Student: The target is a putative quinol monooxygenase from Sphingomonas, possibly one domain of it. Where does this antibody Fv sit on it?

Target: MPVKIVAFLTPKPGREADLDTAVRAAVAGARTEPGNLRYDAWREKDGVRIVIDELYVDHDAVEAHRNAAHYIAFRGAAGDLLAGPPEVTVVEEIDVVA

Starting binder: VH: DVQLQESGPSLVKPSQTLSLTCSVTGDSVRNILLSWIRKFPGNRLEYMGFVYRERYINYNPSLKSRISITRDTSKNQYYLDLNSVTTEDTATYYCANNFVKYWGQGTLVTVSA VL: DIVLTQSPATLSVTPGNSVSLSCRASQSIQNYVHWYQQKSHESPRLLIKYASKLASGIPSRFSGSGSGTDFTLSINSVETEDFGMYFCQQWINKIMTFGGGTKLEIK

Computed backbone of the complex, before any changes:
């Protein structure tokens, strides 16, 4: 069963550019994961948050992402860059294009 | 648990299109990620591809010019079309849940004049 | 294409003994390796995920190890039900390839 995730990353004031750099590296890493179908980063238009749109082939693929070296590196860097923990939400389909 | 059953012709002539059906029970083809895999004589396995929804398409590059994978959610079926077959396409064809909890029984297709 | 080379091609063993099956990749595939068993007249069955994680319902006598290019499937105390074909599979680039297989047979 594919797993859909939406994540929100709130940068510390003044660290927005550093977070962008870290996120671009995380995106590149995530897209190399065989079990990842989508990993796109969006910037909040009238705010500072980054929104990550993720899709995985199954739950094992989500766990592989969380154990991947590039994810661990991102989490290590993010400790200095984020105002709080990432907000991570697993979501279910209501209406999604076929 | 999801159950998969392959069906289609057992004999296809060279240059024709090989068309196979995977009938699914236990879940909707919309909700699961299925793939096609084939086993050649001599026990060599080859991943062929998958389609999840209409936008997530992954075909083996060696087959890209000849392969089409489609589905019908109302019939709960998953399809393989392989164009311009040769005798080298003789194999047992499986549909499988991607990352493989369950494979179908497989169907042998012989390509012969 | 990433080539997986399995060795030996055939392995004869007396039940109760332990064996190791080798899978070598032509380039690094990290830990994106699965192992499958296929017995006569059956569909392939997933044994090991991500090089070393035991799949659900698989006996603990099966284990996997390795990373990068060299991977091993181990069967501790082979049982008569274990005879058959064993395949490694890589999936690092979403285009899966399989090894040629190892036939495990009774000695």
């Amino acid at each position: 069963m594919p797993v859909k995730i939406v994540a929100f990353l709130t940068p510390k004031p003044g660290r927005e550019a550093d977070l962008d750099t870290a996120v671009r590296a995380a995106v590149a890493g995530a897209r190399t994961e065989p079990g990842n179908l989508r990993y796109d980063a969006w910037r909040e238009k009238d705010g500072v948050r980054i929104v990550i749109d993720e899709l995985y082939v199954d739950h094992d693929a989500v766990e592989a992402h969380r154990n991947a070296a590039h994810y661990i590196a991102f989490r290590g860097a993010a400790g200095d860059l984020l105002a709080g923990p990432p907000e991570v939400t697993v979501v279910e389909e209501i209406d999604v294009v076929a | 648990d999801v159950q998969l059953q392959e069906s289609g012709p057992s004999l296809v002539k060279p240059s024709q299109t090989l068309s196979l059906t995977c009938s699914v029970t236990g879940d909707s083809v919309r909700n699961i990620l299925l793939s096609w895999i084939r086993k050649f004589p001599g026990n060599r396995l080859e991943y062929m591809g998958f389609v999840y929804r209409e936008r997530y398409i992954n075909y083996n590059p060696s087959l890209k010019s000849r392969i089409s994978i489609t589905r019908d959610t109302s019939k709960n079926q998953y399809y393989l079309d392989l164009n311009s077959v040769t005798t080298e396409d003789t194999a047992t064809y499986y549909c499988a849940n991607n990352f493989v909890k369950y494979w179908g029984q497989g169907t042998l297709v012989t390509v012969s004049a | 294409d990433i080539v997986l080379t399995q060795s030996p091609a055939t392995l004869s063993v007396t039940p109760g003994n332990s064996v190791s099956l080798s899978c070598r990749a032509s380039q690094s595939i990290q830990n994106y390796v699965h192992w499958y068993q296929q017995k006569s007249h059956e569909s392939p069955r997933l044994l090991i995920k991500y090089a070393s994680k035991l799949a659900s319902g698989i006996p603990s006598r099966f284990s996997g190890s390795g990373s990068g290019t060299d991977f091993t499937l181990s069967i501790n105390s082979v049982e008569t039900e274990d005879f058959g074909m064993y395949f490694c599979q890589q999936w690092i680039n979403k285009i899966m390839t399989f090894g040629g297989g190892t036939k495990l047979e009774i000695k």

Tutor: Across loops, strands and helices, including both ends of the sequence. Every structure and outcome here is computed, not measured. HC and LC mark the binder's heavy and light chains, and numbering is sequential along each chain.

Student: Say we engineer in HC p.Leu33Tyr and p.Arg55Tyr. Gain, loss, or no real change in binding?

Tutor: No real change is predicted, so the starting design remains the template, our best so far. HC Tyr33 keeps target Val57 and adds Leu37. HC Tyr55 trades a like-charge encounter with target Arg38 for packing against Leu55. These favorable-looking contacts don't explain the flat result.

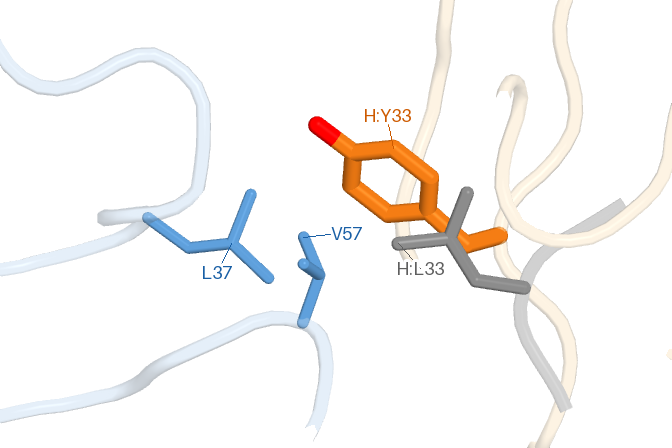
HC p.Leu33Tyr, old side chain gray and new orange, with target Leu37 and Val57 in blue. The close-ups each come from a single predicted structure, whose polar contacts are dashed; the text goes by what most predictions agree on, which may be fewer bonds.

Student: With HC p.Arg30Tyr and p.Tyr52Ile, would it lose grip?

Tutor: Yes, its predicted grip loosens sharply, leaving no reliable pose. In the template, HC Arg30 forms a salt bridge with target Glu93 and hydrogen-bonds to the Val96 backbone, while HC Tyr52 lies against target Pro2 and Leu37. Losing either the charge or the ring could be responsible.

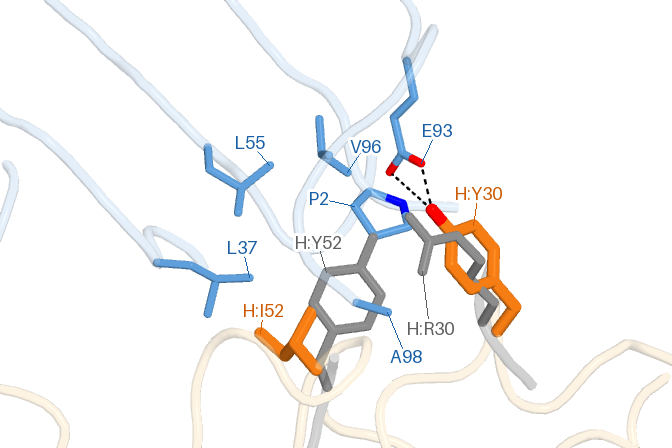
HC p.Arg30Tyr and p.Tyr52Ile with target Pro2, Leu37, Glu93 and Val96.

Student: Should I expect HC p.Arg53Leu and p.Phe99Arg, plus LC p.Ile92Gly, to boost binding?

Tutor: No, expect a steep decline and an uncertain pose. Leucine cannot keep HC Arg53's salt bridge to target Glu93, and arginine puts charge where HC Phe99 meets hydrophobic target Val57. LC Ile92 only grazes target Thr32 and Pro34, though glycine might loosen its loop.

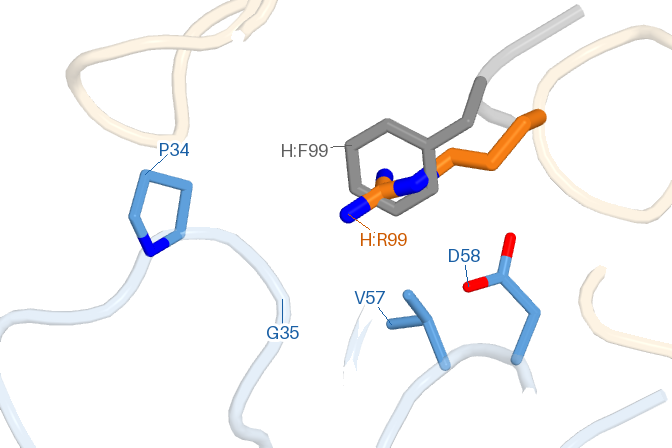
HC p.Phe99Arg with target Pro34, Gly35, Val57 and Asp58.

Student: Describe the predicted affinity after HC p.Arg53Ala and LC p.Tyr32Phe.

Tutor: It falls steeply, with no dependable placement. Phenylalanine retains the ring that LC Tyr32 sets against target Pro34, so I suspect the lost bridge from HC Arg53 to target Glu93, although this round doesn't isolate it.

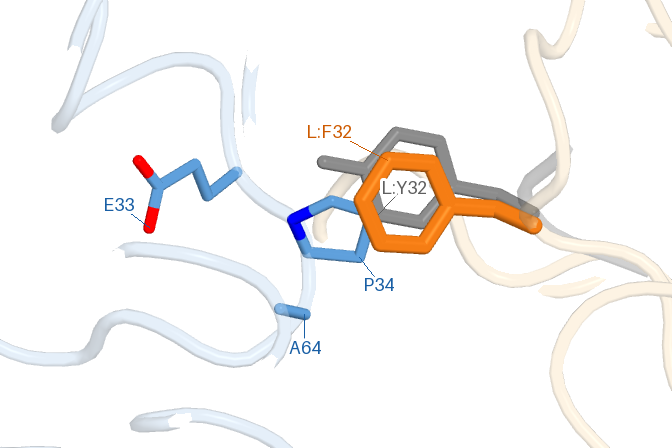
LC p.Tyr32Phe, laid onto the template's pose, with target Glu33, Pro34 and Ala64.

Student: Say we introduce HC p.Tyr52Phe and p.Phe99Leu. Gain, loss, or neither?

Tutor: A predicted gain, and this becomes the template. HC Phe52 still meets target Pro2 and Leu37, suggesting the hydroxyl is dispensable. HC Leu99 keeps target Val57 and adds Pro34 and Gly35, perhaps because its branched shape fits better. LC Tyr32 also picks up target Thr32 and Glu33, although HC Phe50 leaves target Leu37.

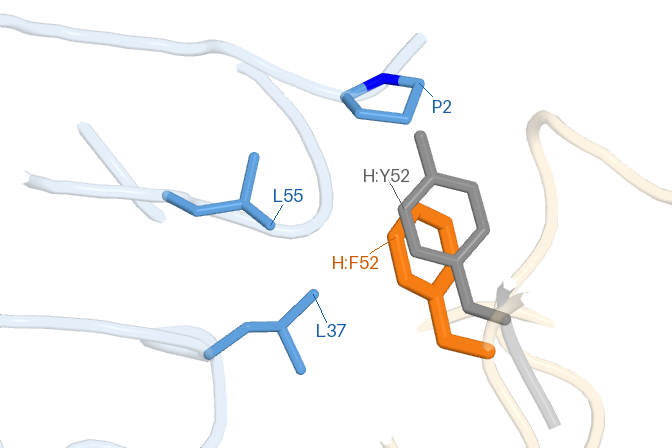
HC p.Tyr52Phe with target Pro2, Leu37 and Leu55.

Student: Would an LC p.Tyr32Leu variant lose grip?

Tutor: Yes, its modelled grip loosens. Tyrosine spans target Thr32, Glu33 and Pro34, whereas leucine reaches only Pro34. The broad ring seems to cover this loop better.

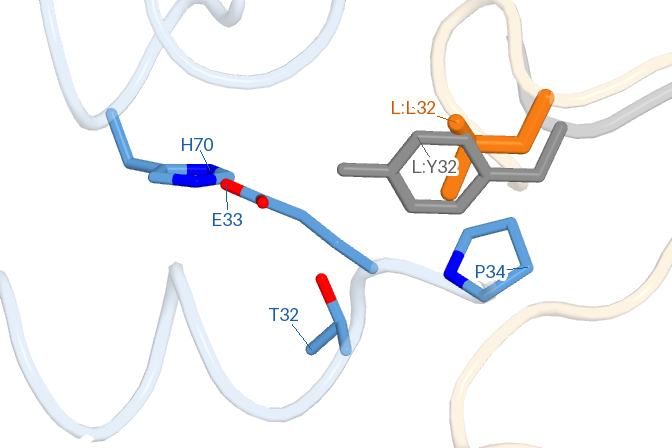
LC p.Tyr32Leu with target Thr32, Glu33 and Pro34.

Student: Should HC p.Leu33Phe with LC p.Ile92Ala boost binding?

Tutor: No, expect a large decline, with the pose unresolved. In the template, HC Leu33 touches target Val57 and LC Ile92 touches target Thr32. A rigid ring might crowd the first site, or alanine underfill the second. Tyrosine is tolerated at HC 33 in the first round, however, so bulk alone is a poor explanation.

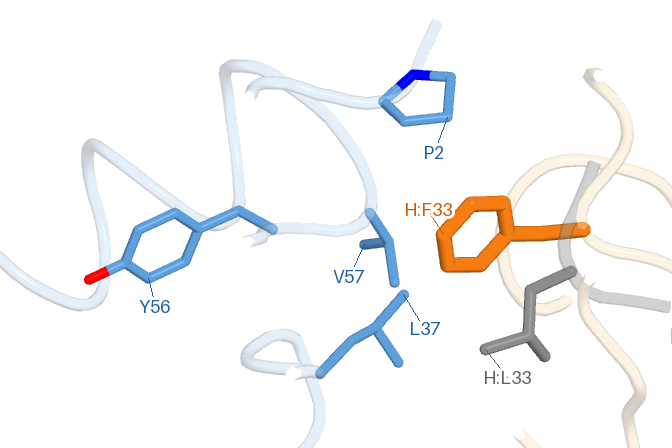
HC p.Leu33Phe with target Pro2, Leu37, Tyr56 and Val57.

Student: What happens to predicted affinity with HC p.Leu99Gln?

Tutor: It falls. Glutamine keeps target Val57 but gives up Pro34 and Gly35. A polar amide probably suits this nonpolar patch less well than leucine.

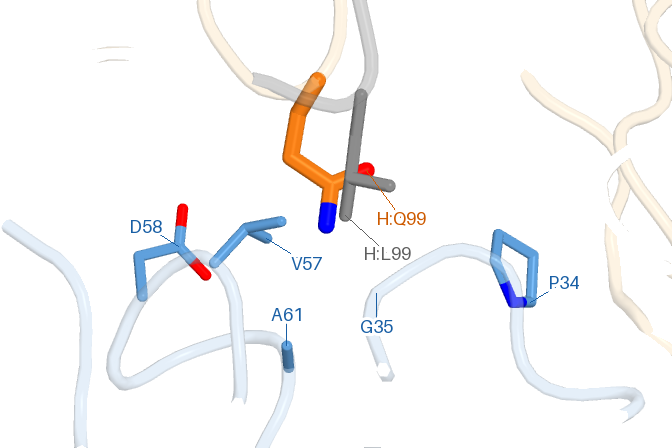
HC p.Leu99Gln with target Pro34, Gly35 and Val57.

Student: Say we make LC p.Trp91Met. Gain, loss, or no real change?

Tutor: A computed gain, which the template adopts. Both side chains rest against target Pro34. Elsewhere, HC Asn98 gains target Val57 and LC Tyr50 loses target Pro34. The smaller, flexible methionine may let the interface settle, but the contacts offer no clear reason.

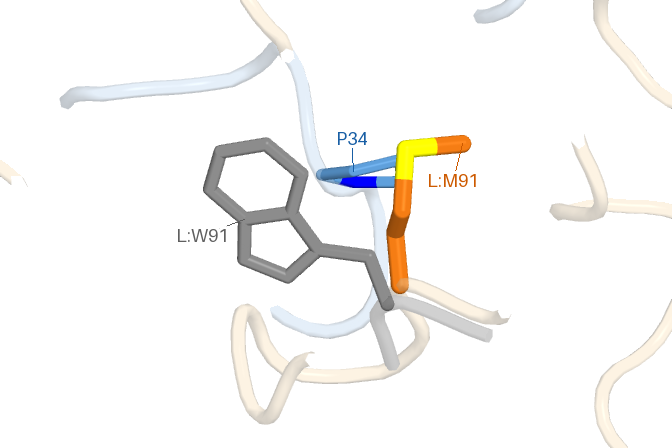
LC p.Trp91Met with target Pro34.

Student: With HC p.Tyr56Phe and p.Asn98Pro, plus LC p.Tyr50Leu, would it lose grip?

Tutor: Yes, a looser grip is predicted. HC Phe56 stays against target Leu37 and Leu55 but lacks tyrosine's hydrogen bond to Arg38. HC Pro98 loses steady contact with target Val57, and LC Leu50 only brushes target Ala64, where tyrosine packs. Any of these could contribute.

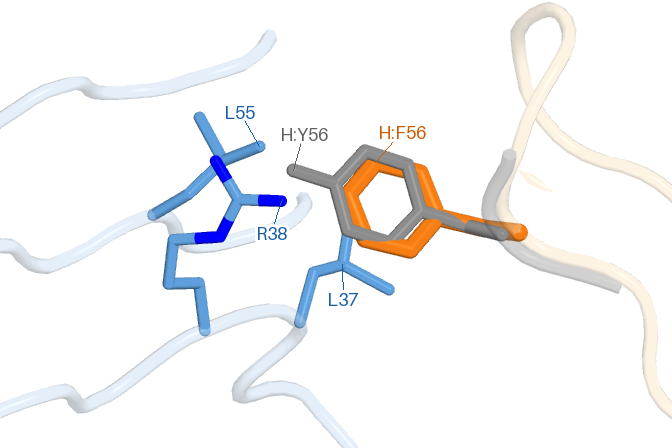
HC p.Tyr56Phe with target Leu37, Arg38 and Leu55.

Student: Should I expect a boost from HC p.Arg30Lys, p.Phe52Asn and p.Arg53Phe?

Tutor: No, expect a severe decline. HC Lys30 preserves its bridge to target Glu93, but HC Phe53 swaps its own for packing against target Pro2 and Leu55. HC Asn52 loses target Pro2 and hardly reaches Leu37. The new packing apparently cannot make up for these losses.

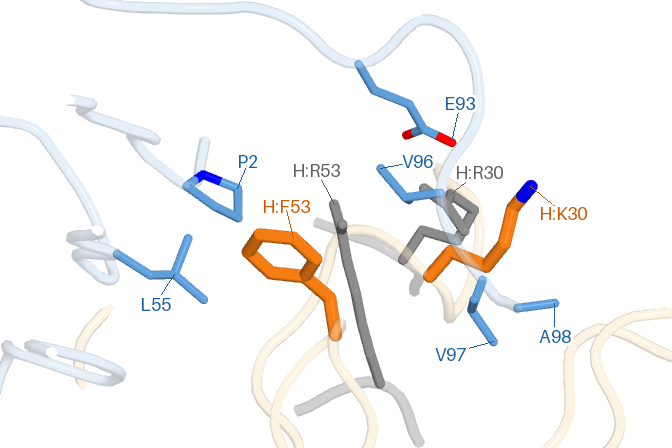
HC p.Arg53Phe and p.Arg30Lys with target Pro2, Leu55, Glu93 and Ala98.

Student: Describe how predicted affinity responds to HC p.Leu33Met and p.Glu54Arg.

Tutor: It rises, and both changes enter the template. HC Met33 keeps target Val57. HC Arg54 merely grazes target Ala98, losing glutamate's packing and backbone hydrogen bond there, so the contacts don't explain the rise. Positive charge may suit the region around target Glu93 and the chain's end, or methionine may fit better.

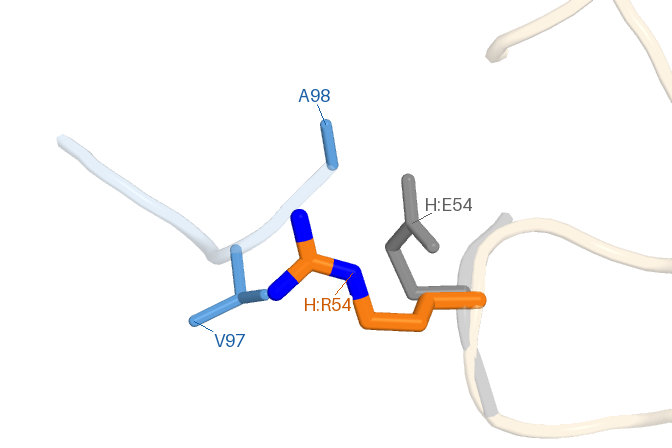
HC p.Glu54Arg with target Val97 and Ala98.

Student: Say we build in HC p.Arg53His and p.Arg54Tyr, with LC p.Lys49Asn. Gain, loss, or neither?

Tutor: A predicted loss. HC His53 keeps target Ala98 but loses the Glu93 bridge, and LC Asn49 loses the bridge to target Asp60. HC Tyr54 adds packing against target Leu55 and Val96, seemingly too little to compensate.

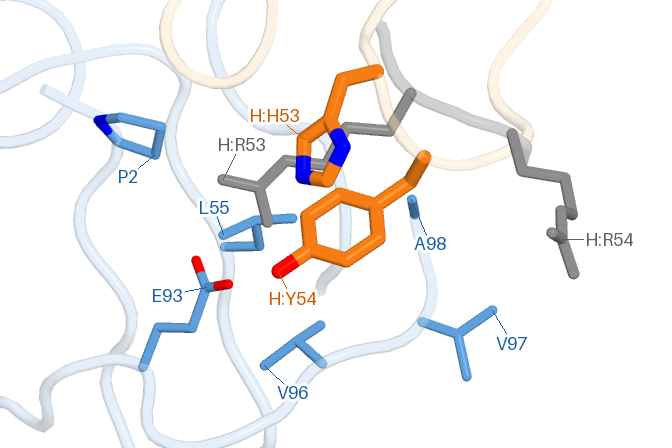
HC p.Arg53His and p.Arg54Tyr with target Leu55, Glu93, Val96 and Ala98.

Student: Would HC p.Arg55Glu and p.Tyr56Phe, with LC p.Ile92Leu, loosen its grip?

Tutor: No, its predicted grip tightens, making this the template. HC Glu55 turns the like-charge encounter with target Arg38 into a salt bridge. HC Phe56 keeps target Leu37 and Leu55, and LC Leu92, like isoleucine, only skims target Thr32. The charge reversal is a plausible cause, but it isn't tested alone.

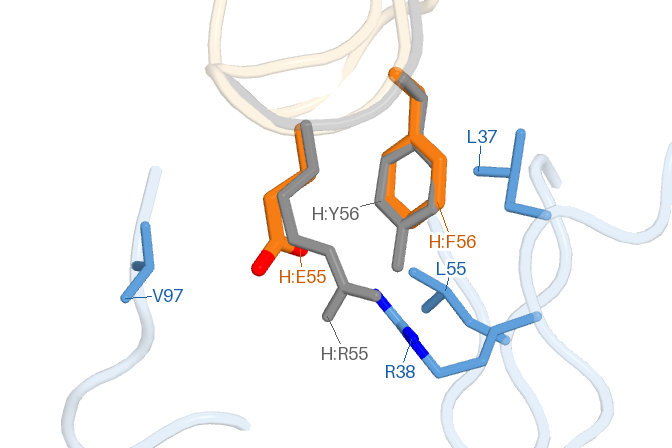
HC p.Tyr56Phe and p.Arg55Glu with target Leu37, Arg38 and Leu55.

Student: Should I expect HC p.Phe52Gly and LC p.Lys49Arg to boost binding?

Tutor: No, expect a large decline. LC Arg49 bridges to target Asp58 as well as lysine's partner, Asp60, but HC Gly52 has no side chain to cover target Pro2 and Leu37. That missing ring probably outweighs the added charge pair.

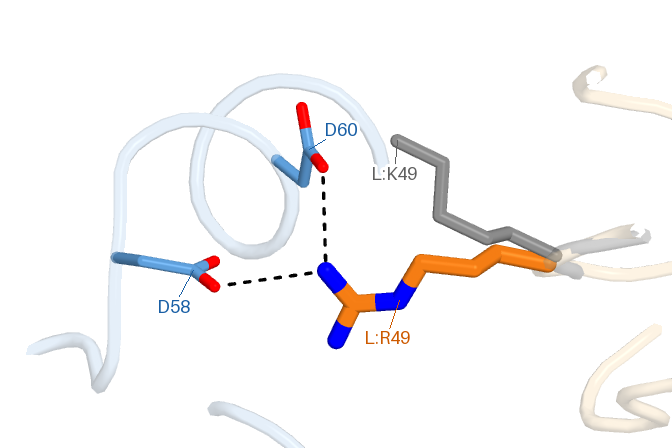
LC p.Lys49Arg with target Asp58 and Asp60.

Student: Which design is best overall?

Tutor: The template from round fourteen, predicted to bind far better than the start. It carries HC p.Leu33Met, p.Tyr52Phe, p.Glu54Arg, p.Arg55Glu, p.Tyr56Phe and p.Phe99Leu, plus LC p.Trp91Met and p.Ile92Leu.

Final binder: VH: DVQLQESGPSLVKPSQTLSLTCSVTGDSVRNIMLSWIRKFPGNRLEYMGFVFRREFINYNPSLKSRISITRDTSKNQYYLDLNSVTTEDTATYYCANNLVKYWGQGTLVTVSA VL: DIVLTQSPATLSVTPGNSVSLSCRASQSIQNYVHWYQQKSHESPRLLIKYASKLASGIPSRFSGSGSGTDFTLSINSVETEDFGMYFCQQMLNKIMTFGGGTKLEIK

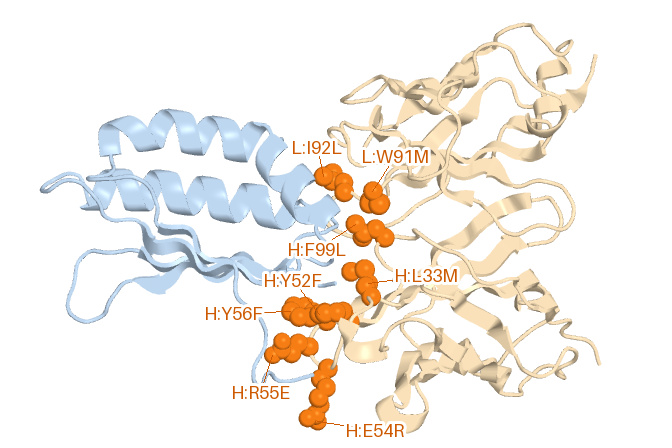
The final complex, target pale blue and binder pale orange, with side chains that differ from the start as orange spheres.

Student: What does this target want from a binder?

Tutor: The predictions favor nonpolar packing: rings at HC 52 and 56 over target Pro2, Leu37 and Leu55, and HC Met33 and Leu99 against target Val57. Around target Pro34 they favor LC Tyr32 and Met91, with LC Lys94 hydrogen-bonding to the nearby backbone.

They also favor matched charges: positive at HC 30 and 53 for target Glu93, positive at LC 49 for target Asp60, and negative at HC 55 for target Arg38.

Single changes argue against glutamine at HC 99 and leucine at LC 32, and for methionine over tryptophan at LC 91. The rest is inferred from contacts and combined changes, but avoid removing the ring at HC 52 or the arginine at HC 53: every variant doing either is predicted to bind worse.